# Antibody Fv mutations against a BolA family protein

The target is a BolA family protein from an unclassified Congregibacter.

Target sequence: MDAKTVEGMVSDALEGATVNVEGSGANYDITVVSEVFADMRPVRKQQTVYATINEAIASGSIHAVNIRTFTPAEWEEQSA

Starting Fv: VH: QVQLLESGAVLARPGTSVKISCKASGFTSPLRSMHWVKQRPGQGLEWIGGNYTRSGKTMYDPKFQGRVTITADTSTSTVFMELSSLRSEDTAVYYCARITIVEPHYWGQGTLVTVSS VL: DIQMTQSPSSLSASVGDRVTITCKASQDIIFVLSWYQQKPEKAPKSLIYYADKLQDGVPSRFSGSGSGTDYTLTISSLQPEDFATYYCLQYLNTPLTFGGGTKVEIK

Predicted structure:
């Protein structure tokens, strides 16, 4: 599954989020910027992104993912 | 101001087909995460099919295998469900619902389909 | 497929009572669970999504909690308009599966 397809799955499920996906068939690095993470504990942020692609993982279309999550405020700090 | 509006009640004979609609209005992405749910008189809620993404494939419960087709018209923000080879146990109210992971959920008002000889 | 076991199937309660309804999933659903209220001959009404997020316009006496496989809907002080049937839904994986429902009746 190409990275753009994975990116679409995540962004369709998380309206208003900024999503970047890099990688290929075996491993993907997923970065998501969204205000939805503002009040979540770290594990729940990861699980929220995982839920958007859970069926693709279960079917074997996605093998492994590394997920980074940010609020817009956190992203500005990281990008500086 | 958001709304899911379904088409009107249908009376059908066994062995025929029915196609019902659900128009989404007031949403930024009207056709995202649209699903159909069945409820027989006096019974619980049963998922028929749907999808999570605009570009994703439609998934169906195997119990409806080969008899249900879900389609969409983006120009009218409308989702359709067609159920073929109707039987008496298909008499039910059919709901459309928007079921997103982390956003509010919405239901249509329901469409009564009555299958009788 | 993920099975949802909702309990109790019915309960009798008085106005002002604290009511709890539970749903247990056959596997971890990572908060991807919602709660709906349904009155006779009406469409379901969304109460809670993503385990604990309150739908807009729903009174704050409704709350959701839980994680993993175990989730709870709580009505802190039951009101006359809350007598209805309640359903949970797991929407992590297809087929989406509802709990069997809990009918809340006047005592």
């Amino acid at each position: 599954m190409d990275a753009k397809t994975v990116e679409g799955m995540v962004s369709d499920a998380l309206e208003g989020a900024t999503v970047n996906v890099e990688g290929s068939g075996a491993n993907y690095d997923i970065t998501v910027v969204s205000e939805v993470f503002a009040d979540m504990r770290p594990v729940r942020k990861q699980q929220t992104v995982y839920a958007t692609i859970n069926e693709a993982i279960a079917s074997g279309s996605i093998h492994a993912v590394n997920i980074r999550t940010f609020t817009p405020a956190e992203w500005e700090e990281q990008s500086a | 101001q958001v709304q899911l509006l379904e088409s009107g009640a249908v009376l059908a004979r066994p062995g025929t087909s029915v196609k019902i609609s659900c128009k989404a209005s007031g949403f930024t992405s009207p056709l995202r995460s649209m699903h159909w749910v069945k409820q027989r008189p006096g019974q619980g809620l049963e998922w028929i099919g749907g999808n999570y993404t605009r570009s994703g494939k439609t998934m169906y419960d195997p119990k409806f295998q080969g008899r249900v087709t879900i389609t969409a018209d983006t120009s009218t923000s409308t989702v359709f469900m067609e159920l073929s080879s109707l039987r008496s146990e298909d008499t039910a109210v059919y709901y459309c619902a928007r079921i997103t992971i982390v956003e509010p959920h919405y239901w249509g008002q329901g469409t009564l389909v009555t299958v009788s000889s | 497929d993920i099975q949802m076991t909702q309990s109790p199937s019915s309960l009798s309660a008085s106005v002002g009572d604290r009511v709890t309804i539970t749903c247990k999933a056959s596997q971890d659903i990572i908060f991807v669970l919602s709660w709906y209220q349904q009155k006779p001959e009406k469409a379901p009404k969304s109460l809670i999504y993503y385990a604990d997020k309150l739908q807009d316009g729903v009174p704050s006496r409704f709350s959701g909690s839980g994680s993993g496989t175990d989730y709870t809907l709580t009505i802190s002080s039951l009101q006359p308009e809350d007598f209805a049937t309640y359903y949970c839904l797991q929407y992590l994986n297809t087929p989406l599966t509802f709990g069997g429902g809990t009918k809340v009746e006047i005592k």

All structures and binding effects here are computed predictions, not measurements.

## The heavy-chain loops and light CDR3

Trial 1 puts leucine in place of heavy Ile101 (numbering is sequential along each chain), a CDR3 residue resting against target Ala51 and Thr52. In silico, affinity improves over the starting design, and this variant becomes the incumbent. Leucine keeps only the Ala51 contact, and two hydrogen bonds from heavy CDR1 disappear, so the contacts do not explain the gain.

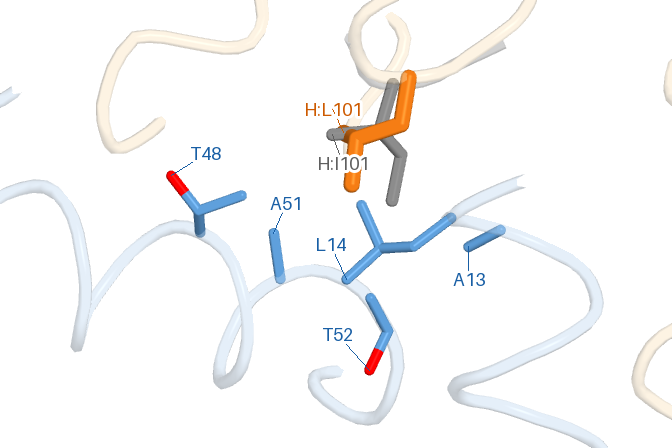
Leucine (orange) in place of heavy Ile101 (gray), with target Thr48, Ala51 and Thr52 in blue. Here and below, any dashes link polar atoms that lie close in one sampled model; some don't hold up in repeat predictions, and the text doesn't count them.

Trial 2 tries arginine in place of heavy Ser29, which hydrogen-bonds to target Glu15 from CDR1. Predicted binding is essentially unchanged, and the incumbent stays. Arginine forms a salt bridge with target Asp12, while heavy Arg32 loses its packing there and gains a hydrogen bond to the backbone of target Ala13. The exchanges probably cancel.

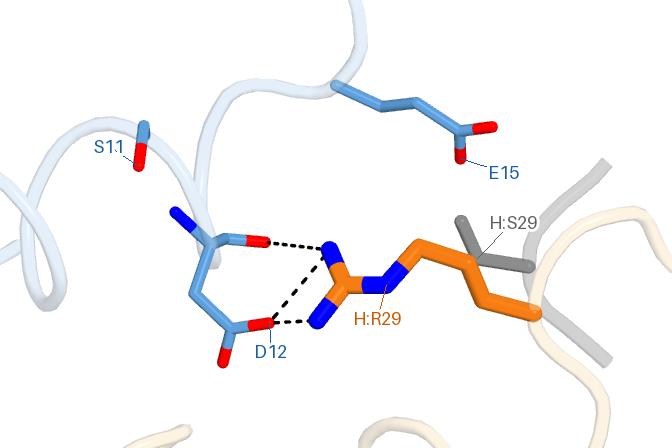
Arginine in place of heavy Ser29, with target Ser11, Asp12 and Glu15.

Trial 3 sets threonine in place of light Leu92, a CDR3 residue lying against target Ala51 and Asn54. The mutation is predicted to reduce affinity and is dropped. Threonine hydrogen-bonds to Asn54 but gives up leucine's packing, suggesting that nonpolar bulk is worth more here than a polar bond.

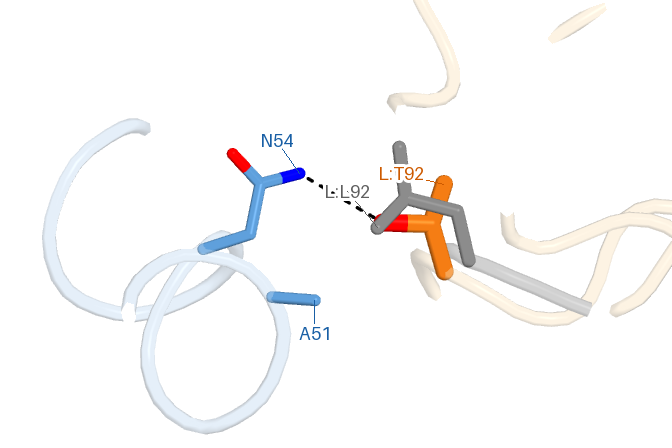
Threonine in place of light Leu92, with target Ala51 and Asn54.

Trial 4 combines proline in place of heavy Tyr52, proline in place of heavy Leu101 and isoleucine in place of heavy Val102. The tyrosine grazes target Glu55, the leucine meets target Ala51, and the valine meets target Val36. With these mutations, engagement will likely be severely impaired, and none is kept. The complex cannot be modelled reliably, so the new contacts are unknown. Proline restricts the backbone and may distort either loop, but no single mutation can be blamed.

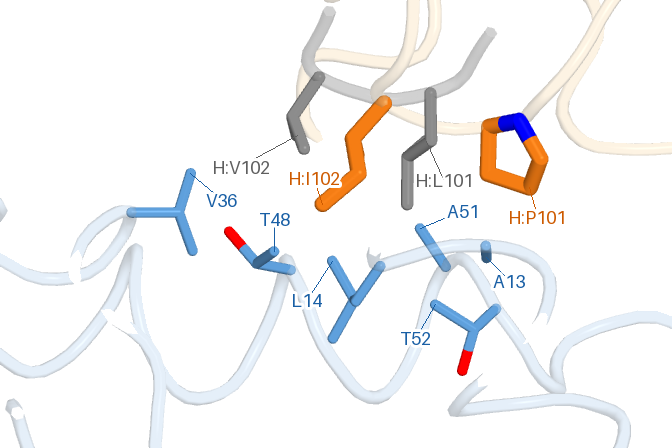
Proline and isoleucine in place of heavy Leu101 and Val102, with target Val36, Ala51 and Thr52.

## Heavy CDR2 and the light-chain contacts

Trial 5 pairs tryptophan in place of heavy Arg54 with aspartate in place of light Tyr50. The arginine touches target Met9 and forms a salt bridge with target Glu55; the tyrosine packs against and hydrogen-bonds to target Arg44 and Thr48. In the model, the pair seems strongly unfavorable to binding and is discarded. No dependable bound structure emerges. Losing the tyrosine ring is a plausible cause, although the bulky tryptophan could also contribute.

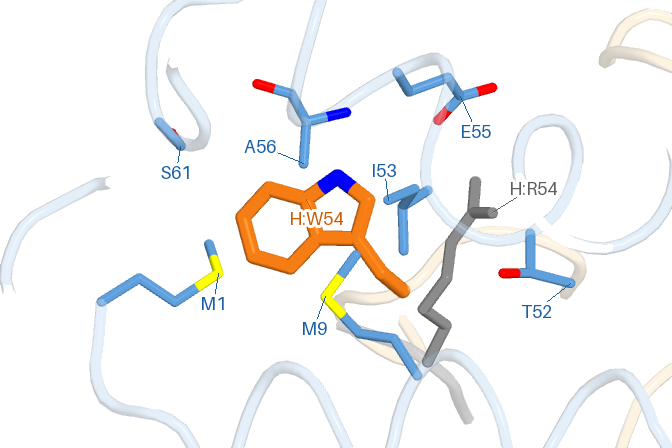
Tryptophan in place of heavy Arg54, with target Met9, Thr52 and Glu55.

Trial 6 puts valine in place of light Ile30, a CDR1 residue contacting target Ala51. Computed affinity declines relative to the incumbent, so isoleucine stays. Valine rests against target Gln47 instead; one carbon smaller, it may cover this helical surface less fully.

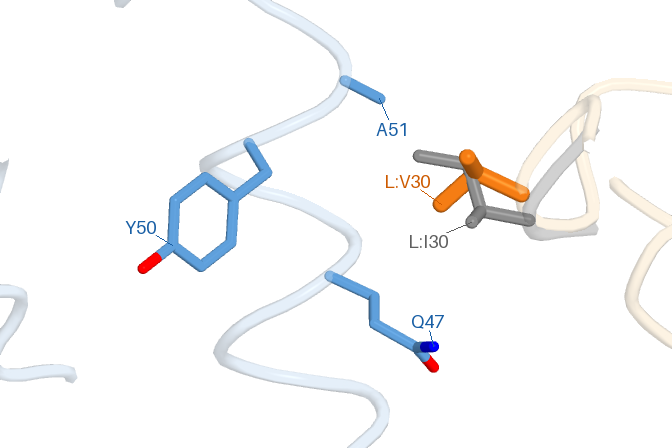
Valine in place of light Ile30, with target Gln47, Tyr50 and Ala51.

Trial 7 introduces serine in place of heavy Glu103, which sits near the likewise negative target Glu15, and arginine in place of light Asn93, which lies against target Glu55. Binding-wise, the variant is predicted to be about the same, and it is not kept. Serine skims Glu15, arginine contacts Glu55 without a salt bridge, and heavy Val102 reaches target Leu14. Any relief of charge repulsion appears small or offset.

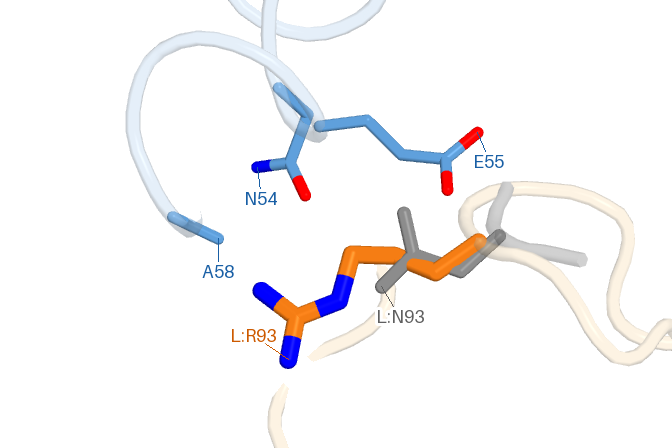
Arginine in place of light Asn93, with target Asn54, Glu55 and Ala58.

Trial 8 tests proline in place of heavy Thr53, which brushes target Asp12, and asparagine in place of heavy Gly56, which has no consistent partner. The pair is predicted to reduce affinity, and the incumbent stands. Neither position gains a contact, though heavy Arg54 now meets target Ser11 and heavy Ser55 hydrogen-bonds to Asp12. These additions do not explain the decline; strain in the CDR2 backbone might.

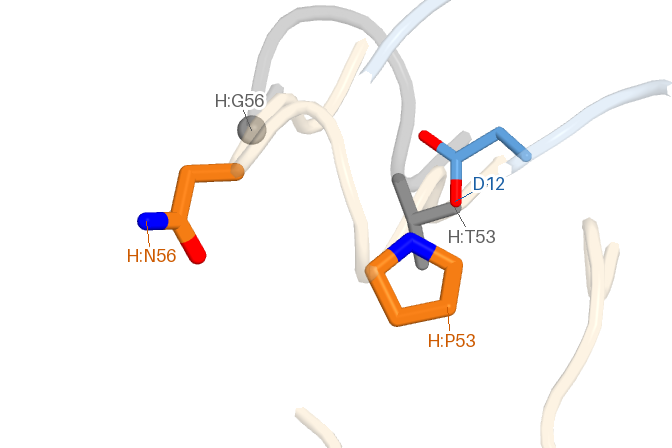
Proline and asparagine in place of heavy Thr53 and Gly56, with target Asp12.

Trial 9 puts lysine in place of heavy Arg54, the partner of target Met9 and Glu55. Modelled engagement is roughly preserved, and arginine stays. Lysine only grazes target Asp12, and heavy Arg32 loses its packing against that residue. The particular contacts of Arg54 therefore seem dispensable, at least while the positive charge remains.

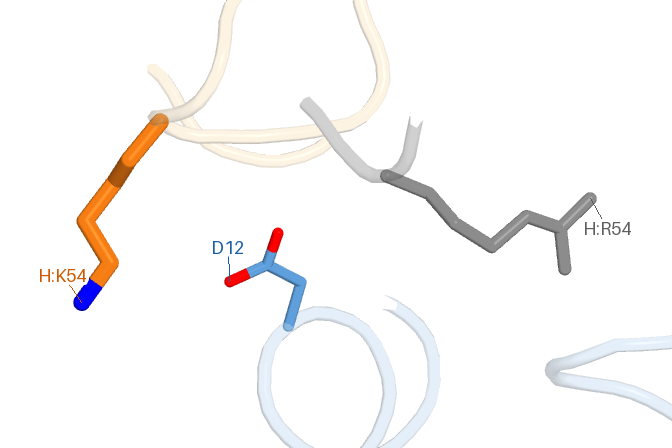
Lysine in place of heavy Arg54 near target Asp12, with the old binder laid onto the new pose.

Trial 10 combines isoleucine in place of heavy Ser55, which has no stable contact, with serine in place of light Asn93, which rests against target Glu55. The pair appears favorable to predicted binding and enters the incumbent. Isoleucine just reaches target Asp12, while serine lightly touches target Asn54 and Glu55. Such faint contacts do not account for the gain, and neither mutation is tested alone.

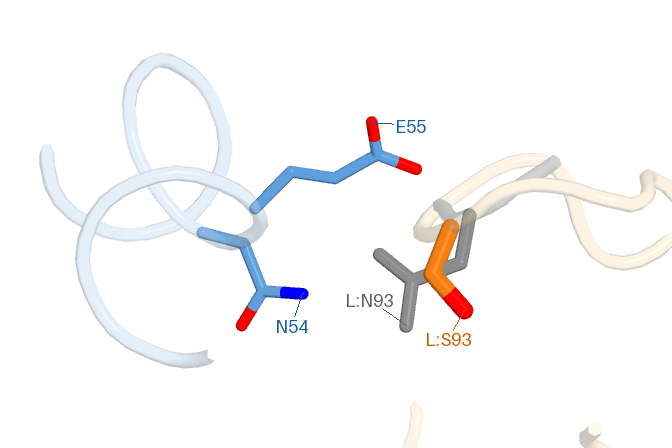
Serine in place of light Asn93, with target Asn54 and Glu55.

## The CDR1 and CDR3 loops of both chains

Trial 11 brings glycine in place of heavy Ser29, valine in place of light Ile30 and leucine in place of light Phe31. The serine brushes target Glu15, the isoleucine covers target Gln47 and Ala51, and the phenylalanine lies against target Arg44. In silico, affinity falls far below the incumbent's, and all three are dropped. Glycine and leucine keep their predecessors' partners, but valine again misses Ala51, and light Thr94 loses a hydrogen bond to target Glu55. Valine probably contributes, as in trial 6; a looser loop or the missing aromatic ring may add to the cost.

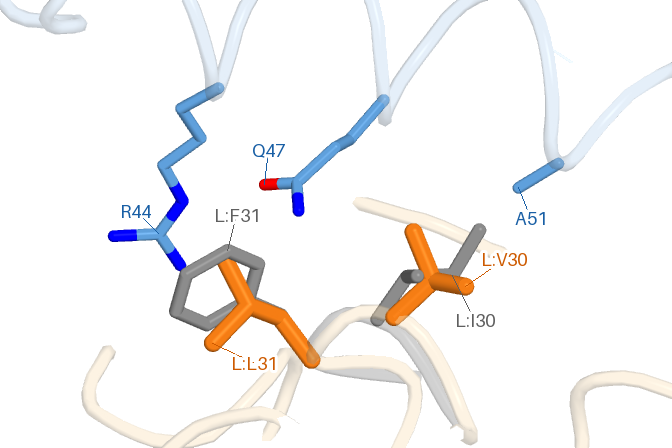
Valine and leucine in place of light Ile30 and Phe31, with target Arg44, Gln47 and Ala51.

Trial 12 sets leucine in place of heavy Glu103, near target Glu15, and isoleucine in place of light Leu92, against target Ala51 and Asn54. Predicted binding is impaired, so the incumbent stays. The new leucine packs against Glu15, isoleucine retains both partners, and heavy Val102 gains target Leu14. However, heavy Arg54 loses a salt bridge to target Asp12, light Ile30 leaves target Gln47, and light Thr94 loses a hydrogen bond to target Glu55. These scattered losses suggest that the Fv sits differently.

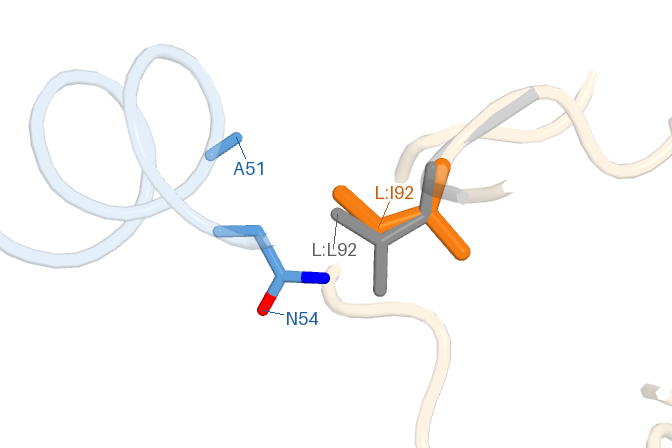
Isoleucine in place of light Leu92, with target Ala51 and Asn54.

## Light CDR2 and the heavy-chain charges

Trial 13 combines lysine in place of heavy Tyr52, alanine in place of heavy Glu103 and tyrosine in place of light Lys53. The glutamate lies near target Glu15; the other two old residues make no lasting contact. The trio is predicted to enhance affinity and is carried forward. Lysine skims target Asp12, alanine has no steady partner, and tyrosine brushes target Val36, Met40 and Arg44. Heavy Ile55 now packs against Asp12, and heavy Lys57 forms a salt bridge with target Glu55. A more positive heavy chain plausibly suits these acidic residues, though the credit cannot be divided.

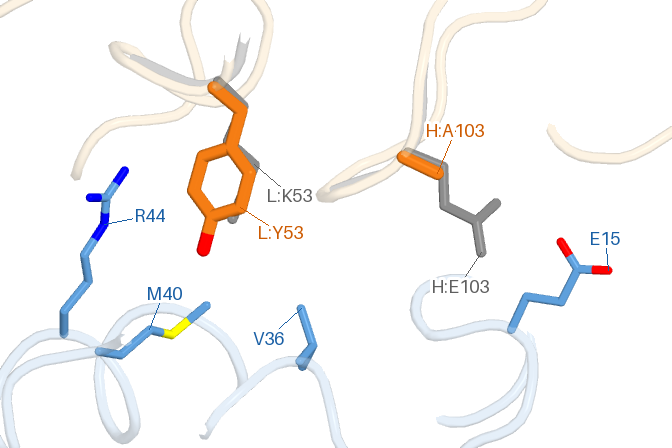
Tyrosine in place of light Lys53 and alanine in place of heavy Glu103, with target Glu15, Val36, Met40 and Arg44.

Trial 14 tries lysine in place of heavy Arg98, which grazes target Glu15, and arginine in place of light Tyr53, which brushes target Val36, Met40 and Arg44. If the Fv takes on both, engagement is expected to weaken, so neither is kept. Lysine loses touch with Glu15, while arginine hydrogen-bonds to the Val36 backbone but brings positive charge near Arg44. Heavy Ile55 and Lys57 lose contacts as heavy Ser29, Lys52 and Thr53 gain some. Repulsion from Arg44 may matter, as may this rearrangement.

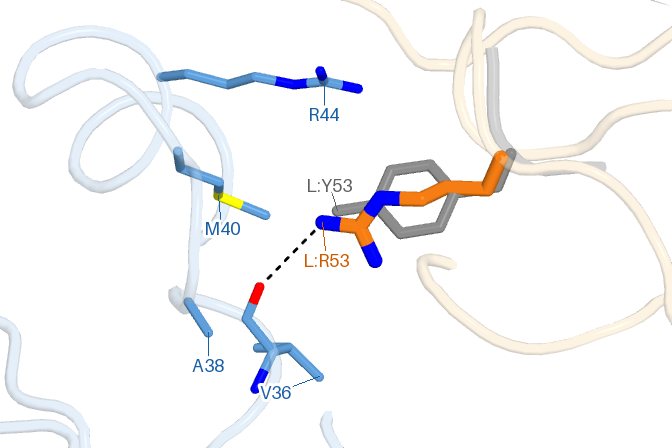
Arginine in place of light Tyr53, with target Val36, Met40 and Arg44.

Trial 15 puts tryptophan in place of light Tyr53, still in glancing contact with target Val36, Met40 and Arg44. The mutation seems inconsequential for computed binding, and tyrosine stays. The larger ring settles against Val36 and Met40, suggesting that this patch tolerates extra aromatic bulk without rewarding it.

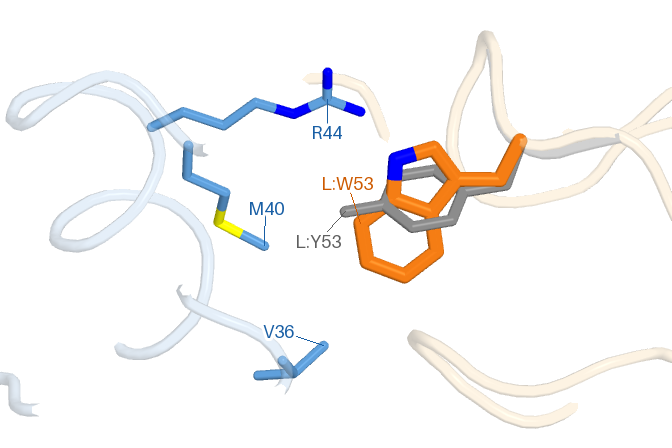
Tryptophan in place of light Tyr53, with target Val36, Met40 and Arg44.

## The whole interface

The best design comes from trial 13 and carries heavy Lys52, Ile55, Leu101 and Ala103 with light Tyr53 and Ser93. It is predicted to bind far better than the start, with a confidently modelled interface.

Final Fv: VH: QVQLLESGAVLARPGTSVKISCKASGFTSPLRSMHWVKQRPGQGLEWIGGNKTRIGKTMYDPKFQGRVTITADTSTSTVFMELSSLRSEDTAVYYCARITLVAPHYWGQGTLVTVSS VL: DIQMTQSPSSLSASVGDRVTITCKASQDIIFVLSWYQQKPEKAPKSLIYYADYLQDGVPSRFSGSGSGTDYTLTISSLQPEDFATYYCLQYLSTPLTFGGGTKVEIK

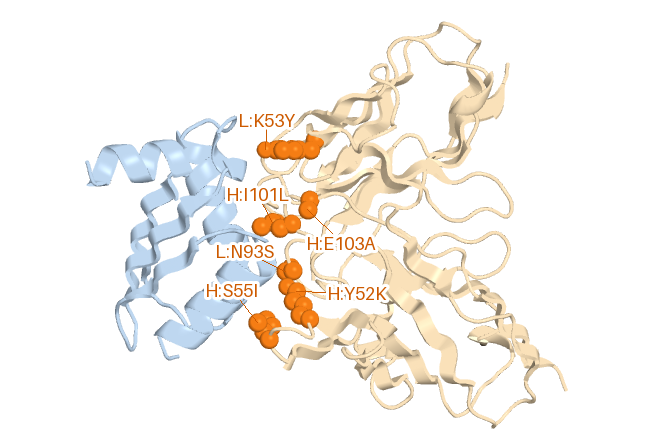
The final complex, with the target pale blue, the binder pale orange and side chains that differ from the start as orange spheres.

The predictions favor nonpolar side chains of particular shapes around target Ala51: leucine at heavy 101 and light 92, and isoleucine at light 30. Heavy Val102 covers target Val36. Target Arg44 takes aromatic packing from light Phe31 and Tyr50 and a salt bridge from light Asp52, although none of these is tested alone.

The target's acidic residues appear to prefer positive or hydrogen-bonding partners: heavy Arg32 at Asp12 and Glu15, heavy Arg54 at Asp12, and heavy Lys57 and light Thr94 at Glu55. Heavy Ile55 adds packing against target Gly8 and Asp12. Lysine serves about as well as arginine at heavy 54, as does tryptophan for tyrosine at light 53.

The predictions disfavor shrinking light Ile30 or making light Leu92 small and polar. On the weaker evidence of combined mutations, they also argue against prolines in heavy CDR2 and CDR3, removing the aromatic rings beside target Arg44, and bringing arginine close to it.